The binder covered a surface of a Cyanophyceae lysine methyltransferase made mostly of loops: a Leu-Lys-Gly turn near the N terminus, a polar Asn-His-Ser-Tyr-His stretch, and a C-terminal segment with neighbouring tryptophan and phenylalanine side chains. A short helical region completed the site. All structures and effects on binding described here were computed estimates, and none was measured.

Target sequence: MLIVGNTNLKGRGVFAQKRFLKGEIIERVPVVVIPAEQVEFLDKTLLGNYYYDWEDKAAAIALGLSSLINHSYHPNSYYVKKFADRELDLIAYRDIEAAEEITANYNGSPDDKSPIWFEVVDEIFSIN

Starting antibody Fv: VH: EVQLVQSGAEVKKPGESLKISCKGSGYTYRIPYSGWVRQMPGKGLEWMGMIDMFFGDTYYSEKFKVQVTISADKSISTAYLQWSSLKASDTAMYYCARAGKGMGPLFQYWGQGTLVTVSS VL: DIVMTQTPLSLSVTPGQPASISCRSSQSVVDSHGDTGLHWYLQKPGQSPQLLIYEASNRFSGVPDRFSGSGSGTDFTLKISRVEAEDVGVYYCMQALQAPLTFGQGTKVEIK

Here is the predicted structure of the unmutated complex.
């Protein structure tokens, strides 16, 4: 359904192997929740670029290809955090054709134009 | 906070080799692209190339591709720009800059610059 | 290579007056998702460049709201609604859609 491939200047990305219709669940994955007091150590590693913000200032590592999607301010997907189930759903925001790169807005909302890292505060991470 | 500290000014003669450095501190693992930008005296900015510090992929402007080597030592969060044989026309200010991935190179962090003077 | 052309190359502005800088690319800098790989940098005298505007129109953190960016495709504009003394320097547009990354020639902004 999904495949990892190379992008021009964004490193690796995740690509659709089939058509997804708007509203379709692209991927549902379990997450590993990292307690808030450990997040500062995560930020000192490469994994600081791959976790999602979770509840209570914790972080979550998605155990699937959803951890490798690239950012777009015009995304074709969005994610839904299922805190109680410790899961994340990646959902098509519009129709996605086969071979198209799957992207999400790292700010957590498809239309949020805020900068996606780094310069502002410690809690701005790769994916909110 | 991420800081980039470049090696000090250099005075060299044509034909000599040179390797200048750019050391990052703070959350450097989160900003994997390290780029080099040349500014000749009184001139504008020129992108020379960049390296993904973790995976080693390099990208060069065609103008600089055979003139310099870009490398990195990720264990000390340091990127390098290297000449095997300097020319007088290499006299310039050299900036390093770093960017995260995810929306293409957006250089938010810049070093203080390294002035390289090549004269006979 | 995508060529970035800025106009004017120099501006002399009375304090408090507006300024406008144009940047044109030789081909579209919008990717297949609609993201615009066009950024604006300011280099103040004696300093390293600093990011002002990303993705054509978004102000970077700490950038005053008198700065605004606009445009699409190949034609982009940076505006300063009321120029202040601290705005002096050289403004560069840069495309980051594809390698090689390329800067415009720069626009020097001075106070009269």
């Amino acid at each position: 359904m999904l495949i990892v491939g190379n992008t021009n200047l964004k490193g690796r990305g995740v690509f659709a192997q089939k058509r997804f219709l708007k509203g379709e669940i692209i991927e549902r994955v379990p997450v590993v929740v990292i307690p808030a007091e450990q997040v500062e150590f995560l930020d000192k590693t490469l994994l600081g670029n791959y976790y999602y913000d979770w509840e209570d200032k914790a972080a979550a590592i998605a155990l699937g290809l959803s951890s490798l999607i690239n950012h777009s301010y015009h995304p074709n997907s969005y994610y839904v955090k299922k805190f109680a189930d410790r899961e994340l759903d990646l959902i098509a925001y519009r129709d996605i054709e086969a071979a198209e790169e799957i992207t999400a807005n790292y700010n957590g909302s498809p239309d949020d134009k805020s900068p996606i890292w780094f310069e502002v505060v410690d809690e701005i991470f790769s994916i909110n | 906070e991420v800081q980039l500290v470049q090696s000090g000014a250099e005075v060299k003669k044509p034909g000599e080799s040179l390797k200048i450095s750019c050391k990052g501190s703070g959350y450097t693992y989160r900003i994997p692209y390290s780029g080099w930008v040349r500014q000749m005296p009184g001139k504008g900015l020129e992108w020379m190339g960049m390296i993904d510090m973790f995976f080693g992929d390099t990208y060069y402007s065609e103008k600089f591709k055979v003139q310099v080597t870009i490398s990195a030592d990720k264990s000390i969060s340091t990127a390098y720009l290297q000449w095997s044989s300097l020319k007088a026309s290499d006299t310039a200010m050299y900036y390093c800059a770093r960017a995260g991935k995810g929306m293409g190179p957006l250089f938010q962090y810049w070093g203080q610059g390294t002035l390289v003077t090549v004269s006979s | 290579d995508i060529v970035m052309t800025q106009t004017p190359l120099s501006l002399s502005v009375t304090p408090g007056q507006p300024a406008s800088i144009s940047c044109r690319s030789s081909q579209s800098v919008v990717d297949s998702h609609g993201d615009t790989g066009l950024h604006w940098y300011l280099q103040k005298p004696g300093q390293s460049p600093q990011l002002l505007i990303y993705e054509a129109s978004n102000r970077f953190s700490g950038v005053p709201d008198r700065f605004s960016g606009s445009g699409s495709g190949t034609d982009f504009t940076l505006k300063i609604s009321r120029v202040e003394a601290e705005d002096v320097g050289v403004y560069y547009c840069m495309q980051a859609l594809q390698a090689p990354l390329t800067f415009g020639q720069g626009t020097k902004v001075e106070i009269k």

Binder residues carry the prefix H: (heavy chain) or L: (light chain) and are numbered sequentially along each chain; target residues have no prefix. At the start, CDR-H1 lay against Asp43 to Thr45, while CDR-H3 reached Leu9, His71 and Ile116 to Phe118. The light chain met Ser72 to His74, Glu101 and Pro115. Each variant was made from and compared with the best design so far, termed the working design.

The first variant, H:p.Tyr33Ser/L:p.Gln98Ser, seemed not to matter for predicted binding. H:Tyr33 had hydrogen-bonded to the backbone of Leu9 and Gly11, whereas the shorter serine found no stable partner. L:Ser98, like the glutamine, only grazed Asn8 and Leu9. New packing elsewhere, including H:Met103 against Trp117, may have offset the lost bonds. Neither edit was kept.

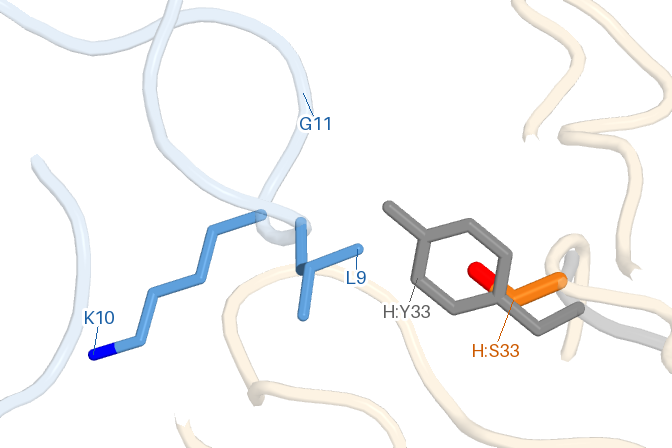
H:p.Tyr33Ser beside Leu9, Lys10 and Gly11, with the old side chain in gray, the new one in orange and target residues in blue. In every panel, a dashed line is a polar contact in that particular model; the description keeps to bonds found in a majority of the models.

Given L:p.Gln98Met, binding was expected to be unaltered. This CDR-L3 position remained at the fringe of Asn8 and Leu9, probably too loosely engaged for a hydrophobic side chain to improve on an amide. The starting sequence remained the working design.

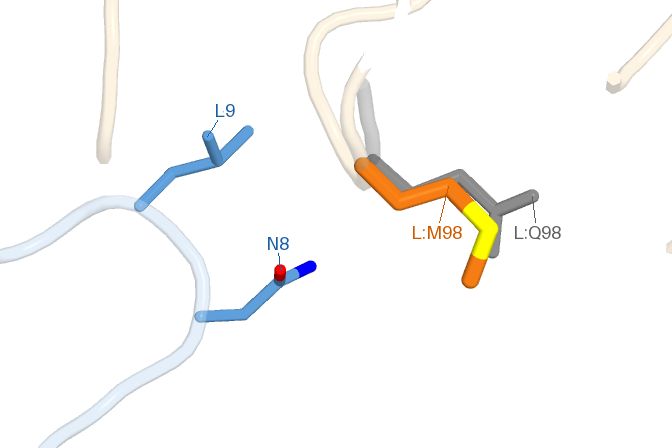
L:p.Gln98Met beside Asn8 and Leu9.

Against the working design, H:p.Tyr27Asp kept predicted affinity at baseline. The CDR-H1 tyrosine had rested against Asp43, and aspartate put a like charge near that residue. The apparent tolerance of this repulsion suggested a permissive position, but the edit was not adopted.

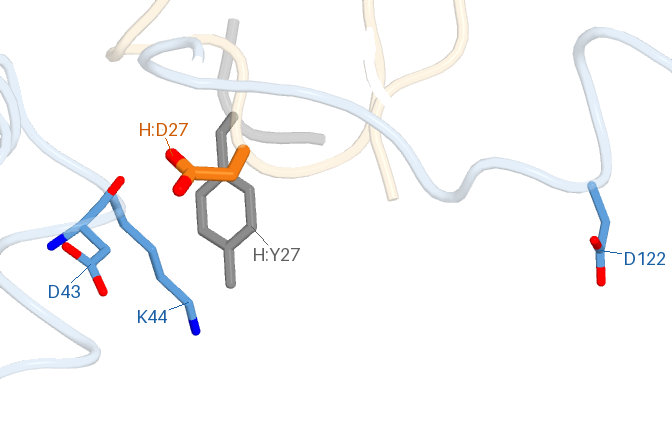
H:p.Tyr27Asp with Asp43, Lys44 and Asp122.

Swapping in H:p.Gly104Leu was predicted to give a much stronger binder. Glycine in CDR-H3 had scarcely reached Leu9 and Lys10; leucine packed against Lys10, whose long aliphatic stem can support a hydrophobic partner. H:Gly102 also gained a main-chain hydrogen bond with Lys10, and H:Tyr33 settled against Leu9. Closer engagement of this turn plausibly outweighed the contacts lost at Tyr73, His74 and Asn8. This variant became the working design.

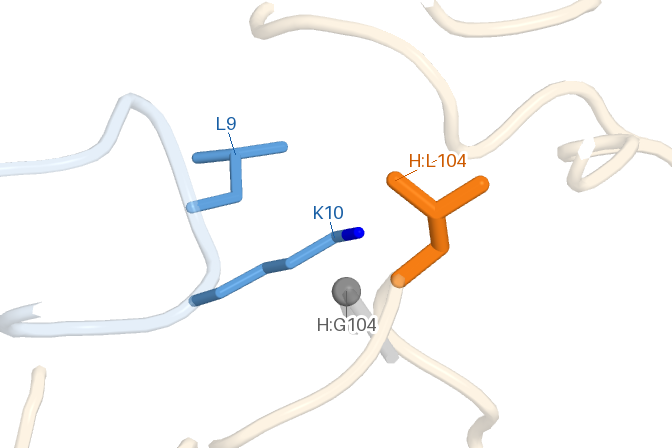
H:p.Gly104Leu beside Leu9 and Lys10.

The pair H:p.Lys101Phe/L:p.Leu101Ile appeared to hurt modelled binding and was discarded. In CDR-H3, phenylalanine lay against Asn49 where lysine had met Gly11, and in CDR-L3, isoleucine made firmer contact with Leu9. Elsewhere, packing on Phe118 increased, but the salt bridge from L:Asp31 to Lys10 disappeared, as did contacts with Trp117 and Pro115. The cost could not be assigned to either edit alone.

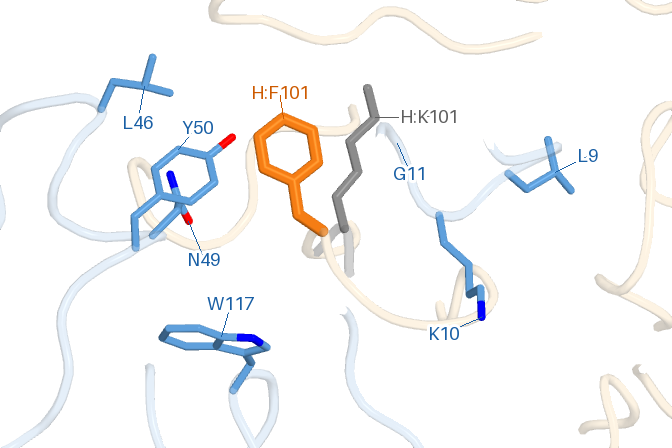
H:p.Lys101Phe with nearby residues including Gly11, Asn49 and Tyr50.

With H:p.Tyr27Phe/p.Leu106Phe, binding was expected to diminish. H:Phe27 met Ile124 in place of the tyrosine's partners, Asp43 and Phe118. H:Leu106 in CDR-H3 had packed against Trp117, but the larger ring held no lasting target contact. Disengagement from the two target aromatics may have explained the decline, and both edits were dropped.

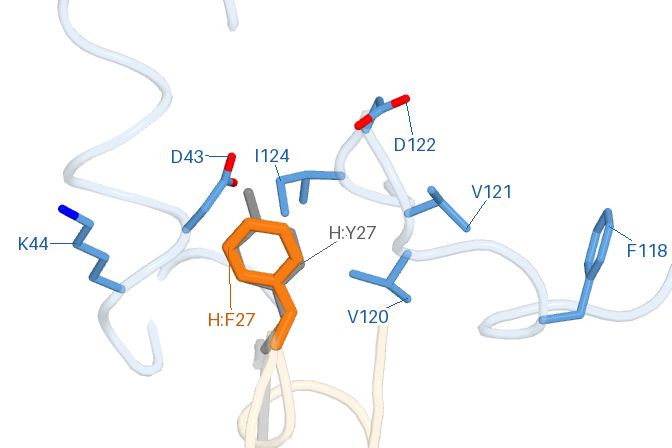
H:p.Tyr27Phe with nearby residues including Asp43, Phe118 and Ile124.

Relative to the working design, H:p.Gly102Ala left computed affinity unchanged. Alanine preserved the main-chain bond with His71 and reached Tyr106, but the bond with Lys10 was lost, along with the packing of H:Leu104 on that lysine. Gains and losses apparently balanced, and glycine was retained.

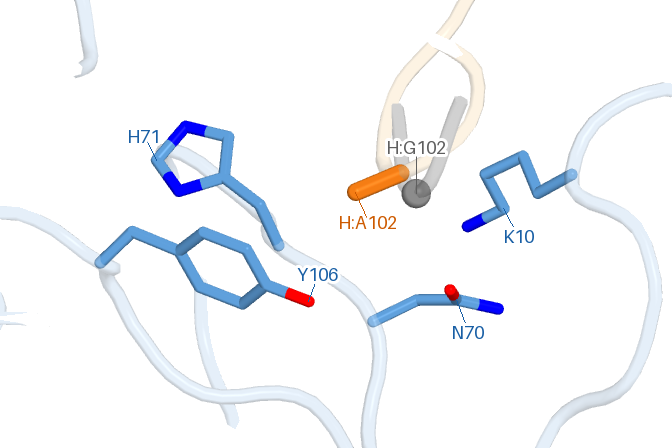
H:p.Gly102Ala among Lys10, Asn70, His71 and Tyr106.

Introducing L:p.His33Lys gave a weaker predicted binder. The CDR-L1 histidine had hydrogen-bonded to Glu101 while lying against it and Thr103. Lysine kept the packing and formed a salt bridge to Glu101, while H:Gln108 lost contact with Trp117. A surface ion pair often barely repays the cost of shedding water, so the compact ring may have suited this site better. Histidine stayed.

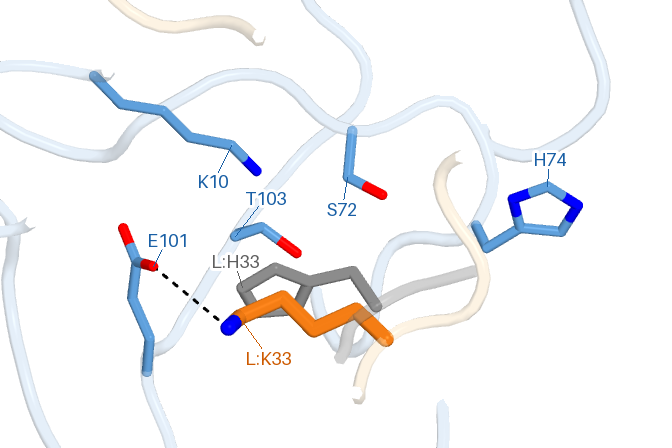
L:p.His33Lys with nearby residues including Glu101 and Thr103.

The combination H:p.Thr28Lys/p.Gly102Lys seemed to help predicted binding. H:Lys102 kept the main-chain bond with His71, though not that with Lys10, and it added a hydrogen bond to Asn70 and packing against Tyr106 and Trp117. Lysine plausibly suited this site by offering a hydrocarbon stem to the rings and a polar tip to the amide. H:Lys28 only brushed Asp43 and Lys44, where threonine had made no stable contact. The contacts thus pointed to H:Lys102, although neither edit was tested alone. Both were carried forward.

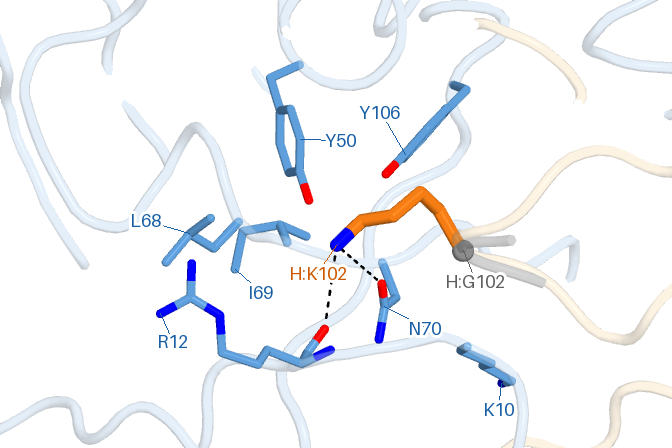
H:p.Gly102Lys with nearby residues including Tyr50, Asn70 and Tyr106.

Given H:p.Met103Ala, no change in binding was expected. Methionine had lain against His71 and Ile116, and alanine retained only His71. The reach to Ile116 therefore seemed dispensable, although the working design kept methionine.

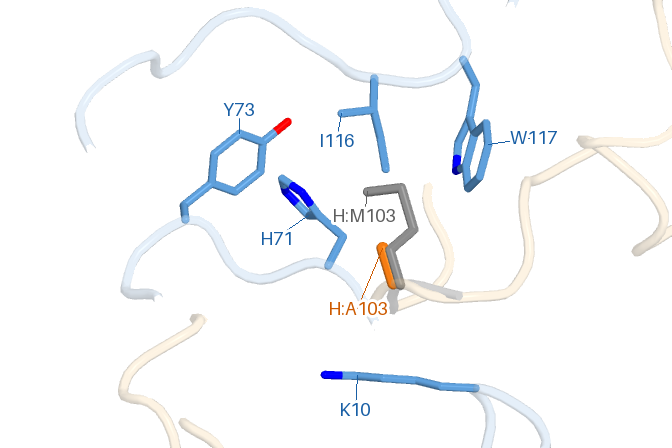
H:p.Met103Ala with nearby residues including His71, Tyr73 and Ile116.

Compared with the working design, L:p.Asp35His sharply lowered predicted affinity and was rejected. Histidine maintained the contacts with Ser72 but lost the aspartate's hydrogen bond to the Tyr73 backbone. Nearby, Lys10 lost both its salt bridge with L:Asp31 and its packing with H:Leu104, and L:His33 no longer hydrogen-bonded to Glu101. A small carboxylate accepts backbone hydrogen bonds well, and the bulkier, largely neutral ring probably disturbed the surrounding network.

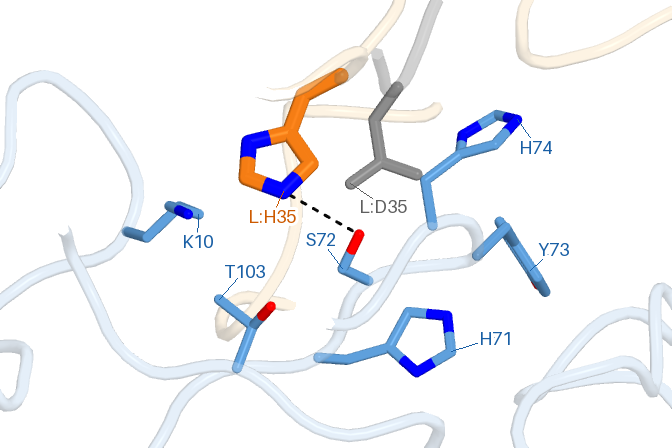
L:p.Asp35His with nearby residues including Lys10, Ser72 and Tyr73.

Swapping in H:p.Tyr27Lys was predicted to leave an equally good binder. Tyrosine, which in this working design rested on Val120, gave way to a lysine that only skirted Asp43 and Glu119 and formed no salt bridge. Neither charge had offered an advantage at this position, and tyrosine remained.

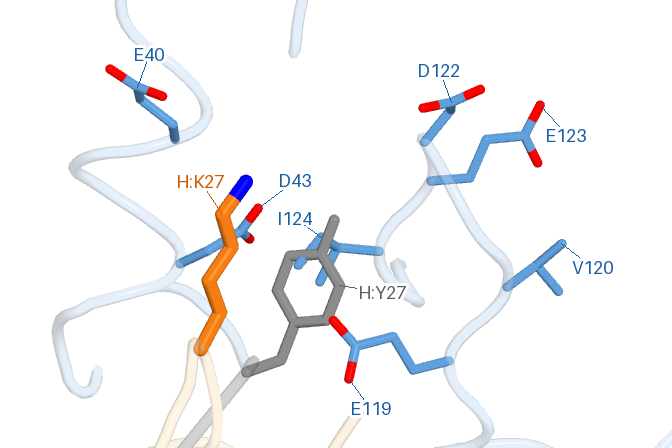
H:p.Tyr27Lys with nearby residues including Asp43, Glu119 and Val120.

The pair H:p.Tyr33Glu/p.Lys102Met appeared to hurt modelled binding severely. Glutamate gave up the tyrosine's hydrogen bond and packing at Leu9. Methionine packed broadly, against Asn49, Tyr50, Asn70, Tyr106 and Trp117, but lacked the lysine's hydrogen bond to Asn70. The salt bridge from L:Asp31 to Lys10 also vanished. Because serine had earlier replaced H:Tyr33 without evident cost, the new negative charge or the missing lysine amine seemed likelier causes than loss of the ring. Neither edit was kept.

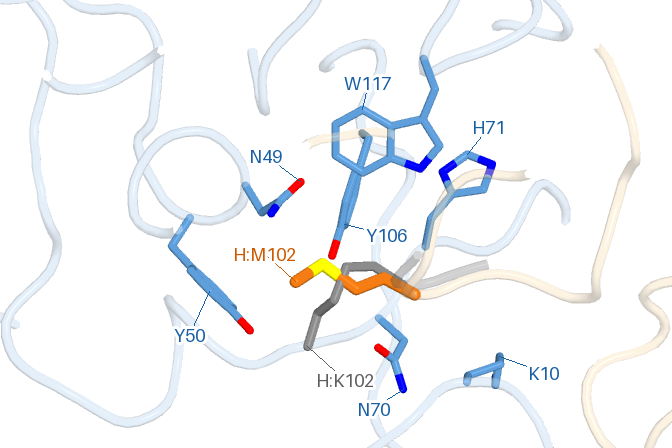
H:p.Lys102Met with nearby residues including Asn70, Tyr106 and Trp117.

With H:p.Phe55Glu, binding was expected to stay about the same. The CDR-H2 phenylalanine had made only glancing contact with Leu46, so little was presumably lost when glutamate failed to engage the target. The working design was unchanged.

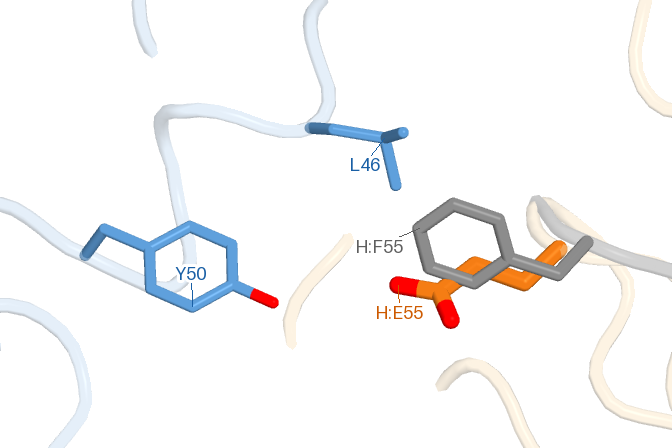
H:p.Phe55Glu near Leu46 and Tyr50.

Against the same baseline, H:p.Tyr59Arg held computed affinity level. This CDR-H2 position exchanged packing on Leu9 for hydrogen bonds to the side chain and backbone of Asn8. The polar contacts seemed worth about as much as the hydrophobic one, and the edit was not taken up.

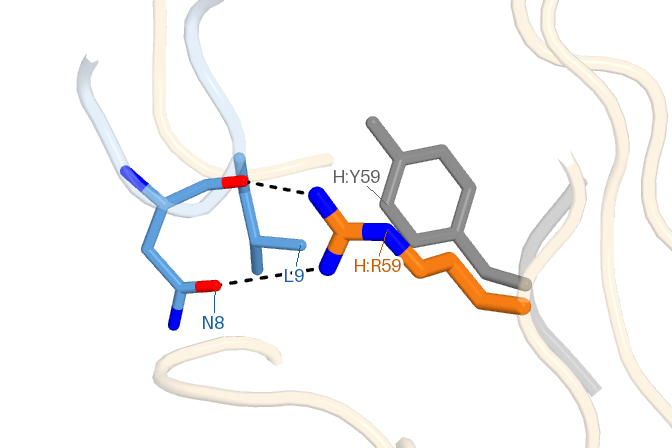
H:p.Tyr59Arg beside Asn8 and Leu9.

Introducing H:p.Tyr29Arg gave a stronger predicted binder. Tyrosine had lain against Lys44 and Thr45, with a backbone hydrogen bond to Asn49. Arginine instead packed against Asp43 and Trp117, hydrogen-bonded to Tyr51 and the Gly48 backbone, and formed a salt bridge with Glu119. Its neighbours changed partners too, with H:Lys28 taking over the Asp43 salt bridge from H:Arg30. A long cationic side chain with several hydrogen-bond donors apparently linked the helical region to the C-terminal segment. The edit entered the working design.

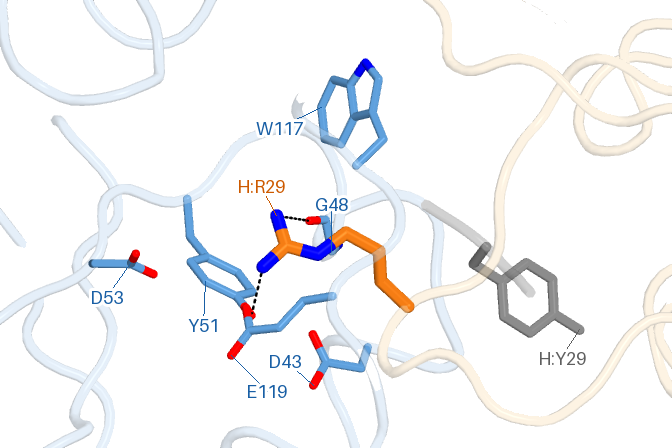
H:p.Tyr29Arg with residues including Asp43, Tyr51, Trp117 and Glu119, the old binder being superposed on the new pose.

The combination H:p.Phe55Leu/p.Met103Ile seemed to harm predicted binding greatly and was discarded. H:Phe55 had by now packed against Leu46, a contact that leucine lost. H:Ile103 kept His71 and Ile116 and added Tyr73, yet CDR-H1 lost its main-chain bond with Val121, the packing of H:Tyr27 on Phe118 and the H:Lys28 salt bridge. Both edited positions had tolerated substitution earlier, so the altered pose or the branching of isoleucine may have mattered; the local contacts did not explain so large a decline.

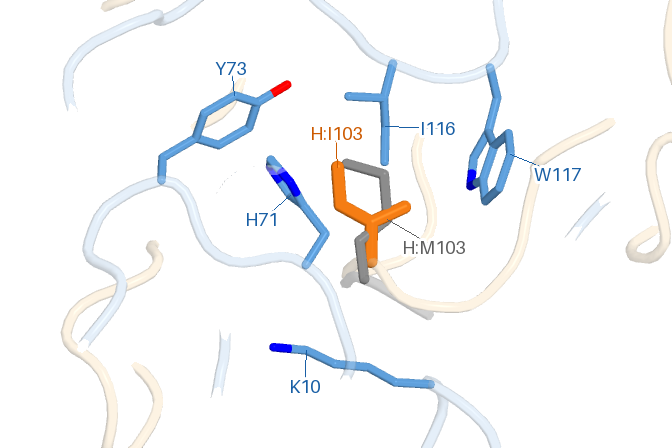
H:p.Met103Ile with nearby residues including His71, Tyr73 and Ile116.

The best design overall carried H:p.Thr28Lys/p.Tyr29Arg/p.Gly102Lys/p.Gly104Leu and an unchanged light chain. It was predicted to bind far better than the start, with a confidently modelled interface.

Final Fv: VH: EVQLVQSGAEVKKPGESLKISCKGSGYKRRIPYSGWVRQMPGKGLEWMGMIDMFFGDTYYSEKFKVQVTISADKSISTAYLQWSSLKASDTAMYYCARAGKKMLPLFQYWGQGTLVTVSS VL: DIVMTQTPLSLSVTPGQPASISCRSSQSVVDSHGDTGLHWYLQKPGQSPQLLIYEASNRFSGVPDRFSGSGSGTDFTLKISRVEAEDVGVYYCMQALQAPLTFGQGTKVEIK

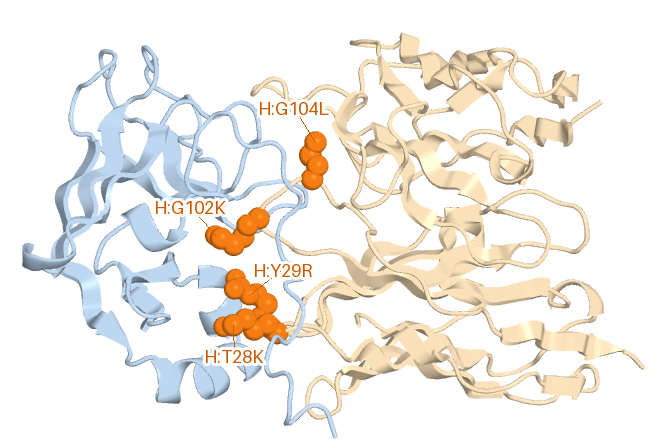
The final complex, with the target in pale blue, the binder in pale orange and side chains that differ from the start as orange spheres.

Taken together, the predictions favoured a CDR-H3 with a hydrophobic side chain, H:Leu104, against Lys10, and a long, amine-tipped one, H:Lys102, among Tyr50, Tyr106 and Trp117. In the final model that lysine hydrogen-bonded to Asn70, Tyr106 and the backbone of Leu68 and Ile69, although its contribution was never isolated. In CDR-H1 they favoured positive charge placed to reach Glu119 and Asp43, supplied by H:Arg29 with H:Lys28 alongside. On the light chain they favoured keeping the small acidic L:Asp35 at Ser72 and Tyr73, and the L:His33 ring at Glu101.

Single edits at H:Tyr27, H:Phe55, H:Tyr59, H:Met103 and L:Gln98 were tolerated where tested but offered no predicted gain. The predictions disfavoured histidine in place of L:Asp35, lysine in place of L:His33, and the paired edits that put phenylalanine at H:101 or H:106, combined H:Glu33 with H:Met102, or combined H:Leu55 with H:Ile103. Added packing or a new salt bridge was not sufficient in itself, and several of the weaker predicted binders gained such contacts while losing established ones around Lys10, Trp117 or Phe118.